Antibody Fv designs against ribosomal silencing factor RsfS

The target was ribosomal silencing factor RsfS from Caldisericum exile: MLLFWYNMSMKGKRLANFIVKVMEEKKGEDIKILDVKKLTIVTDYFVICTGNVSEHCDAISYEVEEKLKKKQITPISIDKGTDSSWIAMDYGSVIVHIMTEEKRKFYDLERIWEEVGPKITPKRKLKS

The starting Fv, numbered sequentially along each chain, was: VH: QVQLQQSDAELVKPGASVKISCKASGYRFTIHEMHWVKQKPEQGLEWIGYIYLFRGEIKYNEKFKGKATLTADKSSSTAYMQLNSLTSEDSAVYFCKMEPLGYWGQGTTLTVSS VL: DIVMTQSQKFMSTSLGNRVSVTCKASQNIDDYVAWFQQKPGQSPKTLIYSASERYSGVPDRFTGSGSGTDFTLTINNVQSEDLAEYFCQQILSLPLTFGGGTKLEIK

Backbone model:
């Protein structure tokens, strides 16, 4: 057995960072990590990125799923909505959000929280 | 705008059941957790449980197992709480609360009268 | 179950004063604490999360402090609209639990 399997139960921030790298490889844009541990009981982080069209969002989602599958990490749930313009993936300690620019602009989690909810500073900000 | 609209006040007899609704708007229903909270005037707030459709997860305060049943309808973005075998101890205001945004519904007053 | 205790059930003050509402947890909960305001006849409103972080739209005169087991909500320069009941809640573990509440009155 590979030693990293013994010590590499990826959760939390480590899992979030791995997902960010996969998103970068698939040309995901405006990638952010939001720490939500003290806002909700169900997860620790949101990892958010933008795909340019629904097919790109699908491609990013597929690659995240495949790369994590190779680490023997499978999602609890995936919800692609009606047209994959907003894909959510539940990995337990991390919820992945992959959205088209139009959906992200309309349902911008950071903007909604700035207007109506808790103030959250992104833990990692990547240039698009 | 994020809004939680609860059903109207209920007056019911002991032994009956009631189903309280909470309609969410302004946010994608499936990706947030919906909590239910009971409030009696002199006893403060009690957490009943949550439903989290995205994970298919329902959690109850042990105190309310058998009393409360949480369900939801994805197509109407509505969460429900059914209360069974009602007694005067169930007379309270019941709130839904959406996390992580921290929004509360307006409350539904339940009066169980003999 | 984690018990949250608000030892003061009632508090009276005058406009412009400073008041502190206290909350004690039965075990260490780090800063997994929220504070709520409930005005008469209204639903609760979330004020504070993470023991000290204000929600959007909450006035600066509301400050939260504490860590571990002892937590405080401080209201500076009390205004007439601050007449309410204040509750703490822990969100570290299930079942989620609230303090018993503290009713603030202005003389």
């Amino acid at each position: 057995m590979l030693l990293f399997w013994y010590n590499m139960s990826m959760k939390g921030k480590r899992l979030a960072n791995f997902i960010v790298k996969v998103m970068e490889e698939k040309k995901g844009e405006d990638i952010k990590i939001l720490d939500v541990k003290k806002l909700t009981i169900v997860t620790d982080y949101f990892v958010i990125c933008t795909g340019n069209v629904s097919e790109h969002c699908d491609a990013i989602s597929y690659e995240v799923e495949e790369k994590l599958k190779k680490k023997q990490i499978t999602p609890i749930s995936i919800d692609k909505g009606t047209d994959s313009s907003w894909i959510a993936m539940d990995y337990g300690s991390v919820i992945v959000h992959i959205m088209t620019e139009e959906k992200r602009k309309f349902y911008d989690l950071e903007r909604i929280w700035e207007e109506v909810g808790p103030k959250i500073t992104p833990k990692r900000k990547l240039k698009s | 705008q994020v809004q939680l609209q609860q059903s109207d006040a209920e007056l019911v007899k002991p032994g009956a059941s009631v189903k309280i609704s909470c309609k969410a708007s302004g946010y994608r229903f499936t990706i947030h957790e919906m909590h239910w909270v009971k409030q009696k005037p002199e006893q403060g707030l009690e957490w009943i449980g949550y439903i989290y459709l995205f994970r298919g997860e329902i959690k109850y305060n042990e105190k309310f197992k058998g009393k409360a049943t949480l369900t939801a309808d994805k197509s109407s973005s509505t969460a429900y709480m059914q209360l069974n075998s009602l007694t005067s101890e169930d007379s309270a205001v019941y709130f839904c609360k959406m996390e992580p945004l921290g929004y509360w519904g307006q409350g539904t007053t339940l009066t169980v009268s003999s | 179950d984690i018990v949250m205790t608000q030892s003061q059930k009632f508090m009276s003050t005058s406009l412009g004063n400073r008041v502190s509402v206290t909350c004690k947890a039965s075990q260490n909960i780090d800063d997994y604490v929220a504070w709520f305001q409930q005005k008469p006849g209204q639903s609760p409103k979330t004020l504070i999360y993470s023991a000290s972080e204000r929600y959007s739209g909450v006035p600066d005169r509301f400050t939260g402090s504490g860590s571990g087991t002892d937590f405080t909500l401080t209201i500076n320069n009390v205004q007439s609209e601050d007449l309410a009941e204040y509750f703490c809640q822990q969100i570290l573990s299930l079942p989620l639990t609230f303090g018993g509440g503290t009713k603030l009155e202005i003389k």

All structures and binding effects were computed, and none was measured.

Step 1 made heavy p.Ile31Leu/p.Phe54Glu/p.Leu101Val. Ile31 had touched target Trp86, Phe54 a strand surface including Asp79, Ala88, Asp90 and Ile95, and Leu101 the helix residues Ile112 and Trp113. The variant was predicted to bind far less tightly than the starting design, which remained the incumbent. It could not be placed reliably on the target. A glutamate near the target's aspartates may have been repelled, but no replacement was tested alone.

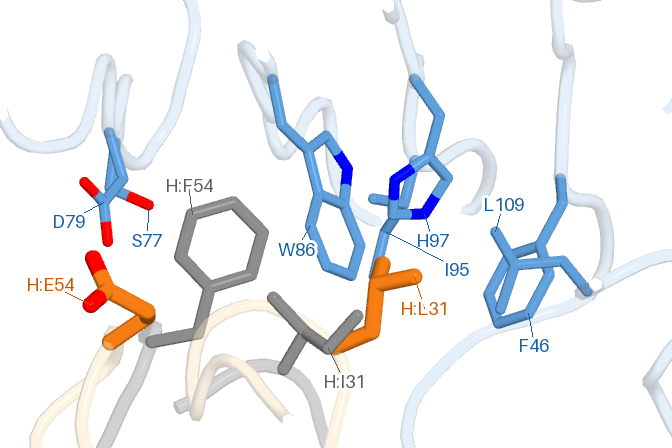
Heavy p.Phe54Glu/p.Ile31Leu near target Asp79, Trp86 and Ile95, with old side chains gray, new ones orange and target residues blue. The close-ups each come from a single predicted structure, whose polar contacts are dashed; the text goes by what most predictions agree on, which may be fewer bonds.

Step 2 combined heavy p.Tyr27Ser/p.Ile31Pro with light p.Tyr32Phe. The old residues had touched target Leu109 and Ile112, Trp86, and Lys38, respectively. For this set, predicted binding was far looser. Pro31 and Phe32 kept their partners, while Ser27 met target Tyr107 instead. Losing a large ring or constraining CDR-H1 with proline could have been responsible.

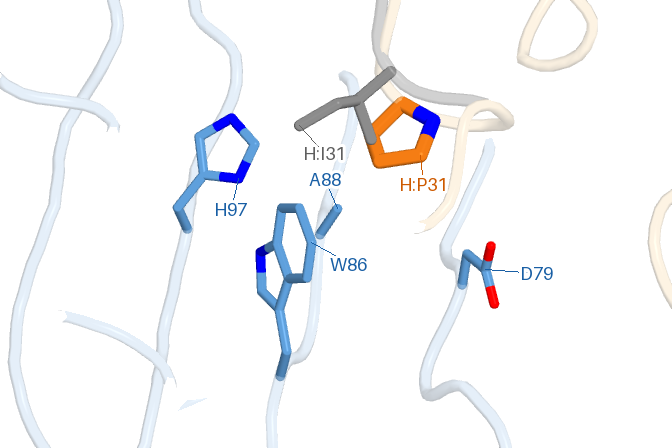
Heavy p.Ile31Pro near target Asp79, Trp86, Ala88 and His97.

Step 3 made heavy p.Tyr52His in CDR-H2, where the tyrosine had rested against target Val42. The variant behaved in the model as roughly equivalent to the incumbent and was not kept. Histidine only grazed target Val42 and Ile95, suggesting that a smaller polar ring offered these aliphatic residues no advantage.

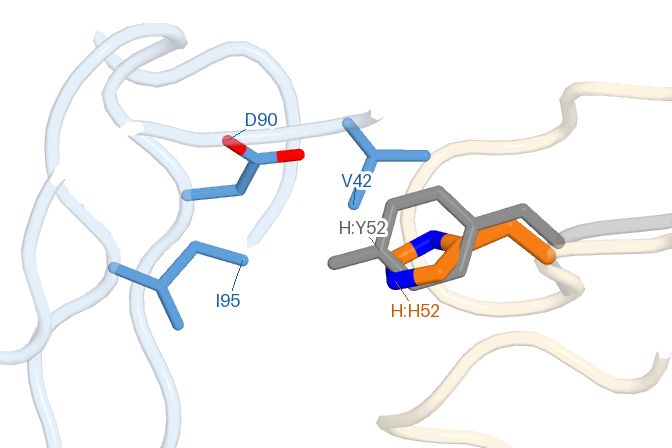
Heavy p.Tyr52His beside target Val42, Asp90 and Ile95.

Step 4 tried heavy p.Tyr52Phe, removing the hydroxyl from that same neighbor of target Val42. The variant was expected to bind more tightly and became the incumbent. Phe52 contacted both Val42 and target Ile95, which heavy Phe54 no longer touched. A wholly nonpolar ring probably suited this hydrophobic patch better than tyrosine or histidine.

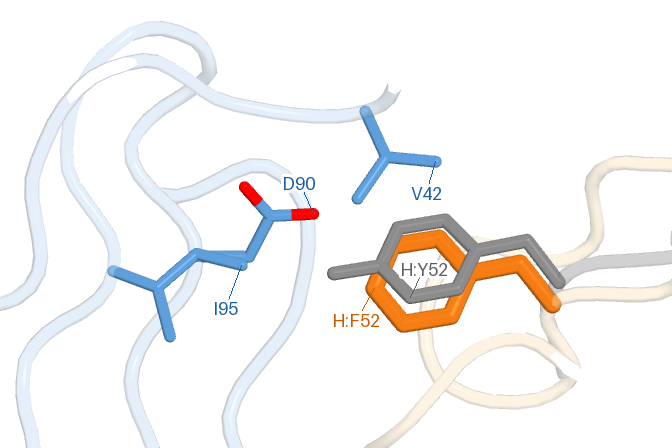
Heavy p.Tyr52Phe beside target Val42, Asp90 and Ile95.

Step 5 combined heavy p.Pro100Leu/p.Gly102His in CDR-H3 with light p.Tyr55Val. Pro100 had touched target Leu39, Thr40 and Phe46, Gly102 had no stable contact, and light Tyr55 lay against target Ile112. Predicted binding was tighter, and all three were carried forward. Leu100 lined target Leu39, Thr40 and Ile41. His102 hydrogen-bonded to the backbone of target Ile112 and nestled against that residue, Trp113 and Val116, while light Val55 also met Val116. Fuller coverage of the target's loop and helix plausibly helped, though the contributions could not be separated.

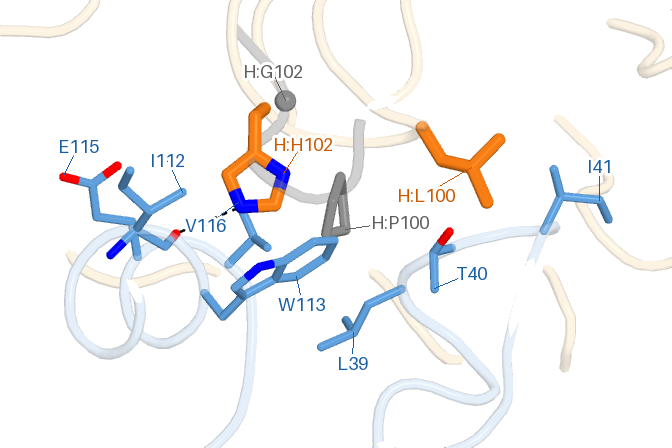
Heavy p.Pro100Leu/p.Gly102His near target Leu39 to Ile41, Ile112, Trp113 and Val116, with the old binder overlaid on the new pose.

Step 6 made heavy p.Leu100His, replacing the side chain that lined target Leu39, Thr40 and Ile41. The variant behaved as a weaker binder in the model and was dropped. His100 touched target Thr40 and Trp113 but left Leu39 and Ile41. Those aliphatic residues likely preferred leucine to a polar ring.

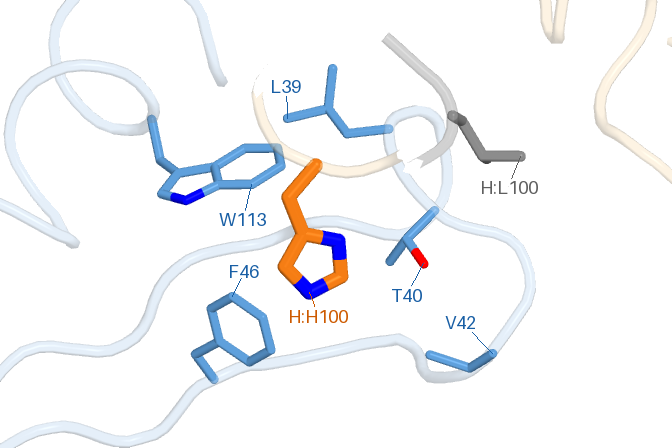
Heavy p.Leu100His near target Leu39, Thr40 and Trp113, with the old binder overlaid on the new pose.

Step 7 made heavy p.Arg55Lys. The arginine had formed a salt bridge with target Asp90, and had both touched Val42 and hydrogen-bonded to its backbone. The variant was predicted to bind far less tightly than the incumbent. Lysine kept these interactions, although heavy Phe54 lost side-on contact with target Ser77 and heavy Glu33 lost its bonds to the target backbone. The contacts did not readily explain so large a drop; arginine's broad, flat guanidinium may have bridged the site better.

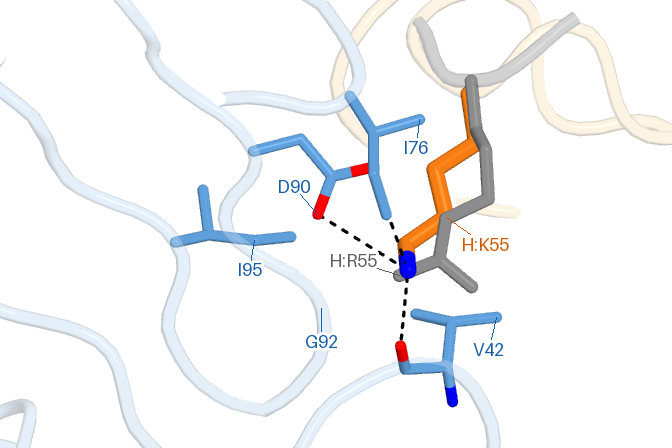
Heavy p.Arg55Lys among target Val42, Ile76, Asp90 and Gly92.

Step 8 made heavy p.Glu99Asp, shortening a CDR-H3 side chain that touched target Trp113. Predicted binding was about the same, so Glu99 stayed. Aspartate still reached Trp113. Heavy Glu33 again lost its bonds to the backbone of target Ile41 and Val42, which suggested that these alone were not decisive.

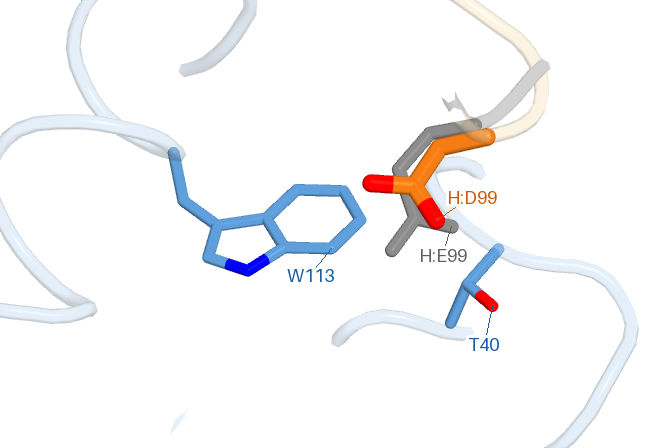
Heavy p.Glu99Asp near target Thr40 and Trp113.

Step 9 combined heavy p.Arg28Leu/p.Glu33Gln with light p.Asp31Trp. Arg28 had a salt bridge to target Asp79 and backbone bonds to Asp79 and Trp86. Glu33 had hydrogen-bonded to target Thr40 through Val42, and light Asp31 had paired with target Lys38. The variant behaved as a severely compromised binder in the model. Leu28 touched target Trp86 and Tyr107, Gln33 retained only its contact with Val42, and Trp31 found no lasting partner. Removing so much polar pairing together was the likely cost.

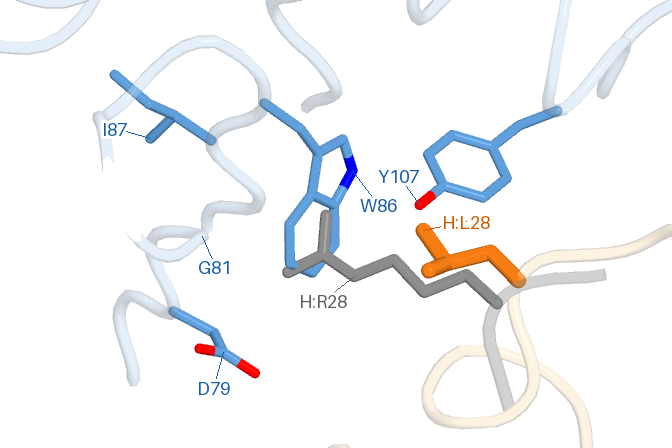
Heavy p.Arg28Leu near target Asp79, Trp86 and Tyr107.

Step 10 made heavy p.Arg28Asn/p.Ile31Thr/p.Leu53Pro/p.Phe54Leu. Arg28 had engaged target Asp79 and Trp86, Ile31 had touched Trp86, Leu53 had no stable contact, and Phe54 had spread from target Ser77 to Ile95. The variant was expected to bind more tightly and became the incumbent. Asn28 stayed against Trp86, Thr31 reached target His97, and Pro53 remained out of contact. Leu54 kept the backbone bond to Ser77 and covered target Ala88, Asp90 and Ile95, while heavy His32 gained a hydrogen bond to target Trp113. The loops may have settled better as a group, and the Arg28 salt bridge appeared dispensable in this setting.

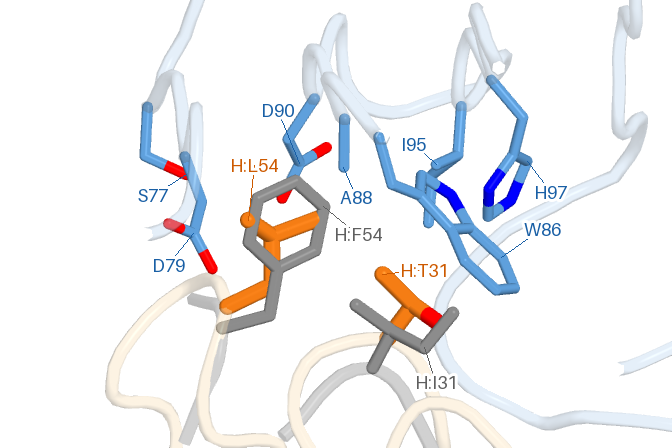
Heavy p.Phe54Leu/p.Ile31Thr near target Ser77, Trp86, Ala88, Ile95 and His97.

Step 11 made light p.Tyr49Phe. This framework tyrosine had lain against target Leu39, Val116 and Gly117, hydrogen-bonding to the backbone of the latter two. Predicted binding was essentially unchanged, and tyrosine stayed. Phenylalanine kept the ring contacts without the hydrogen bonds, so the hydroxyl apparently added little.

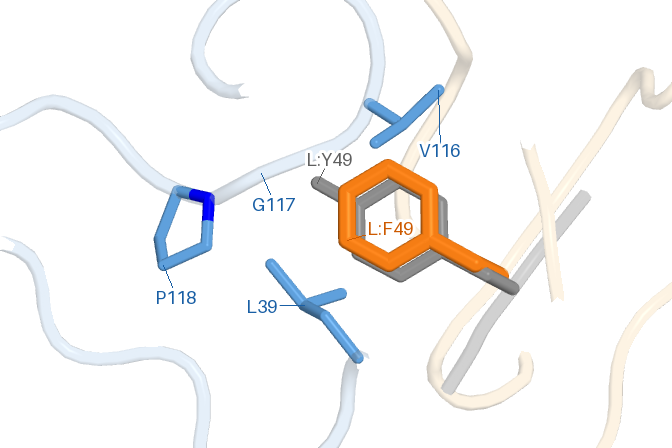
Light p.Tyr49Phe beside target Leu39, Val116, Gly117 and Pro118.

Step 12 made heavy p.Tyr27Leu in CDR-H1, where the tyrosine only brushed target Tyr107 and Ile112. The variant behaved as a much poorer binder in the model. Leu27 touched Tyr107, but heavy His32 lost its bond to target Trp113 and heavy Thr30 left target Asp79. Tyr27 may therefore have mattered more for shaping its loop than for direct contact.

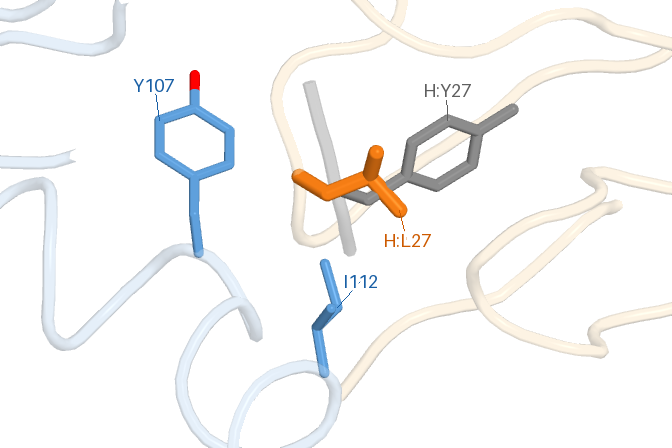
Heavy p.Tyr27Leu near target Tyr107 and Ile112.

Step 13 combined heavy p.Tyr27Trp/p.Leu54Thr/p.Leu100Ala with light p.Tyr32Thr. Tyr27 had skimmed target Tyr107 and Ile112, Leu54 had covered Ala88, Asp90 and Ile95, Leu100 had lined Leu39 to Ile41, and light Tyr32 had touched Lys38. The variant was predicted to bind far less tightly. The pose moved, with Trp27 meeting target Phe106, Tyr107 and Glu110 and Thr32 staying at Lys38. Thr54 lost Ala88 and Ile95, and Ala100 hardly reached the target loop. Shrinking both leucines probably left hydrophobic surface uncovered.

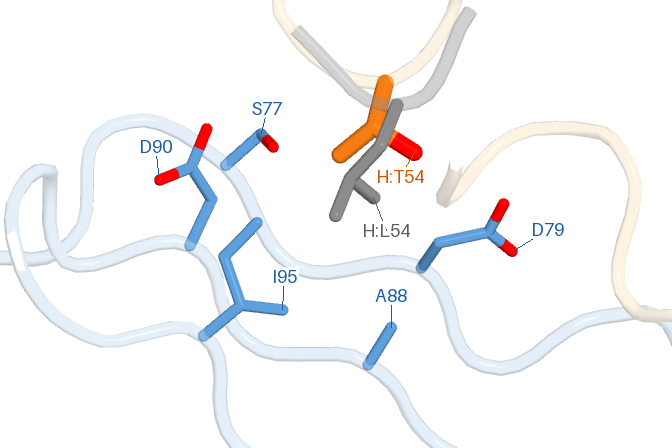
Heavy p.Leu54Thr near target Ser77, Ala88, Asp90 and Ile95.

Step 14 combined heavy p.Gly26Arg/p.Tyr27Lys/p.Tyr103Trp with light p.Tyr49Asn. Gly26 and Tyr27 had brushed target Tyr107 and Ile112, Tyr103 had hydrogen-bonded to Glu115, and light Tyr49 had engaged Leu39, Val116 and Gly117. Predicted binding was looser than the incumbent's. All the new side chains made only glancing contact, and heavy His32 again lost its bond to target Trp113. Losing the light Tyr49 ring, losing the Glu115 bond or disturbing CDR-H1 could each have contributed.

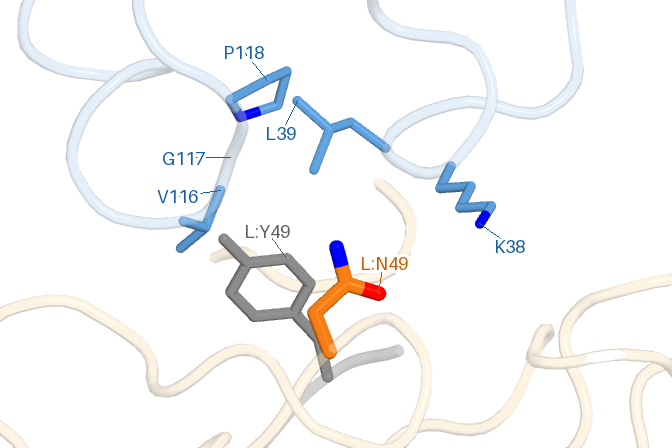
Light p.Tyr49Asn near target Lys38, Leu39, Val116 and Gly117.

Step 15 made heavy p.Asn28Phe/p.Thr30Ser/p.Phe52Ser/p.Tyr103Gly. The old residues had engaged target Trp86, Asp79, Val42 and Ile95, and Glu115, respectively. The variant behaved as a far weaker binder in the model. Phe28 stayed at Trp86 and Ser30 hydrogen-bonded to Asp79, but Ser52 scarcely reached Val42 and Gly103 had no stable contact. Removing the rings at 52 and 103 plausibly outweighed any gain.

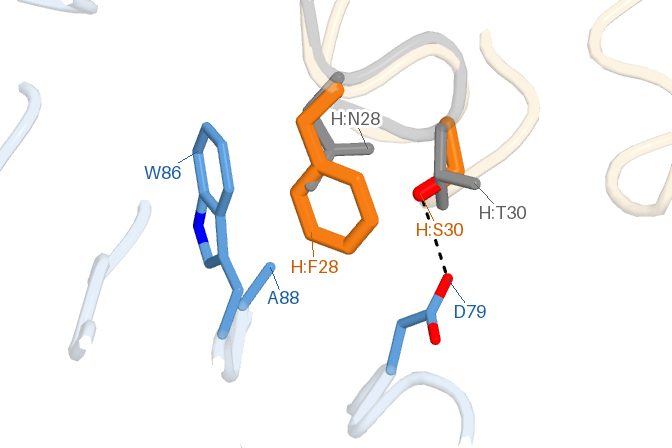
Heavy p.Asn28Phe/p.Thr30Ser near target Asp79, Trp86 and Ala88.

Step 16 combined heavy p.His32Tyr/p.Leu100Arg/p.His102Tyr with light p.Tyr49Ser. His32 had bonded to target Trp113, Leu100 had lined Leu39 to Ile41, His102 had gripped Ile112, Trp113 and Val116, and light Tyr49 had engaged Leu39, Val116 and Gly117. The variant was expected to bind far less tightly. Tyr32 still bonded to Trp113, and Arg100 ran along target Lys38 to Ile41, bonding to the Thr40 backbone. Tyr102 kept only Val116, which Ser49 merely grazed. A looser hold on the helix and a positive charge beside Lys38 were possible causes.

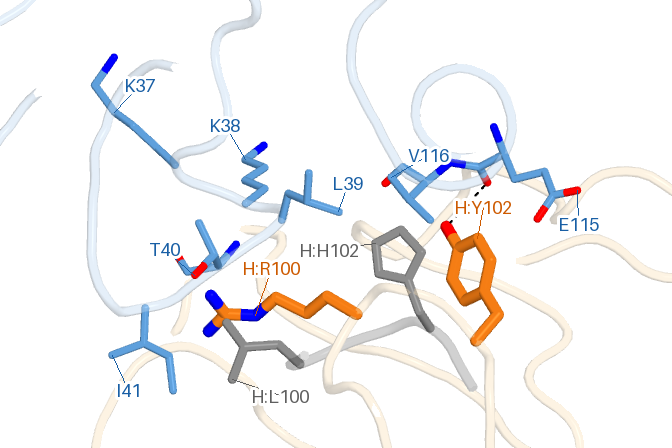
Heavy p.Leu100Arg/p.His102Tyr near target Lys38 to Ile41, Glu115 and Val116.

The best design was the incumbent from step 10, predicted to bind far more tightly than the start. It carried heavy p.Arg28Asn/p.Ile31Thr/p.Tyr52Phe/p.Leu53Pro/p.Phe54Leu/p.Pro100Leu/p.Gly102His and light p.Tyr55Val: VH: QVQLQQSDAELVKPGASVKISCKASGYNFTTHEMHWVKQKPEQGLEWIGYIFPLRGEIKYNEKFKGKATLTADKSSSTAYMQLNSLTSEDSAVYFCKMELLHYWGQGTTLTVSS VL: DIVMTQSQKFMSTSLGNRVSVTCKASQNIDDYVAWFQQKPGQSPKTLIYSASERVSGVPDRFTGSGSGTDFTLTINNVQSEDLAEYFCQQILSLPLTFGGGTKLEIK

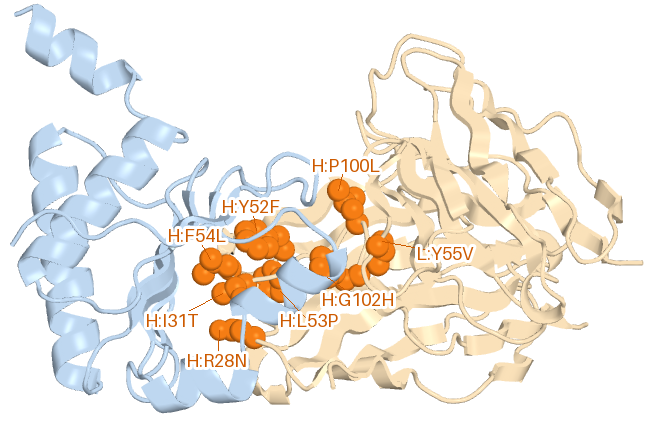
The whole final complex, with the target pale blue, the binder pale orange and side chains that differ from the start as orange spheres.

The predictions favored nonpolar cover for the target's aliphatic residues: phenylalanine at heavy 52 against Val42 and Ile95, and leucine at heavy 100 along Leu39 to Ile41. They also favored arginine at heavy 55 opposite target Asp90, and tyrosine at heavy 27 despite its slight contact. Light 49 accepted either tyrosine or phenylalanine against target Leu39 and Val116, and heavy 99 accepted either acid.

With support only from combined replacements, they favored leucine at heavy 54 on the target's strands, histidines at heavy 32 and 102 and tyrosine at heavy 103 on its helix, heavy Glu33 at target Thr40, and light Asp31 at target Lys38. They argued against lysine at heavy 55, histidine at heavy 100 and leucine at heavy 27, and more tentatively against an acid at heavy 54 or small side chains at heavy 52, heavy 100 and light 49.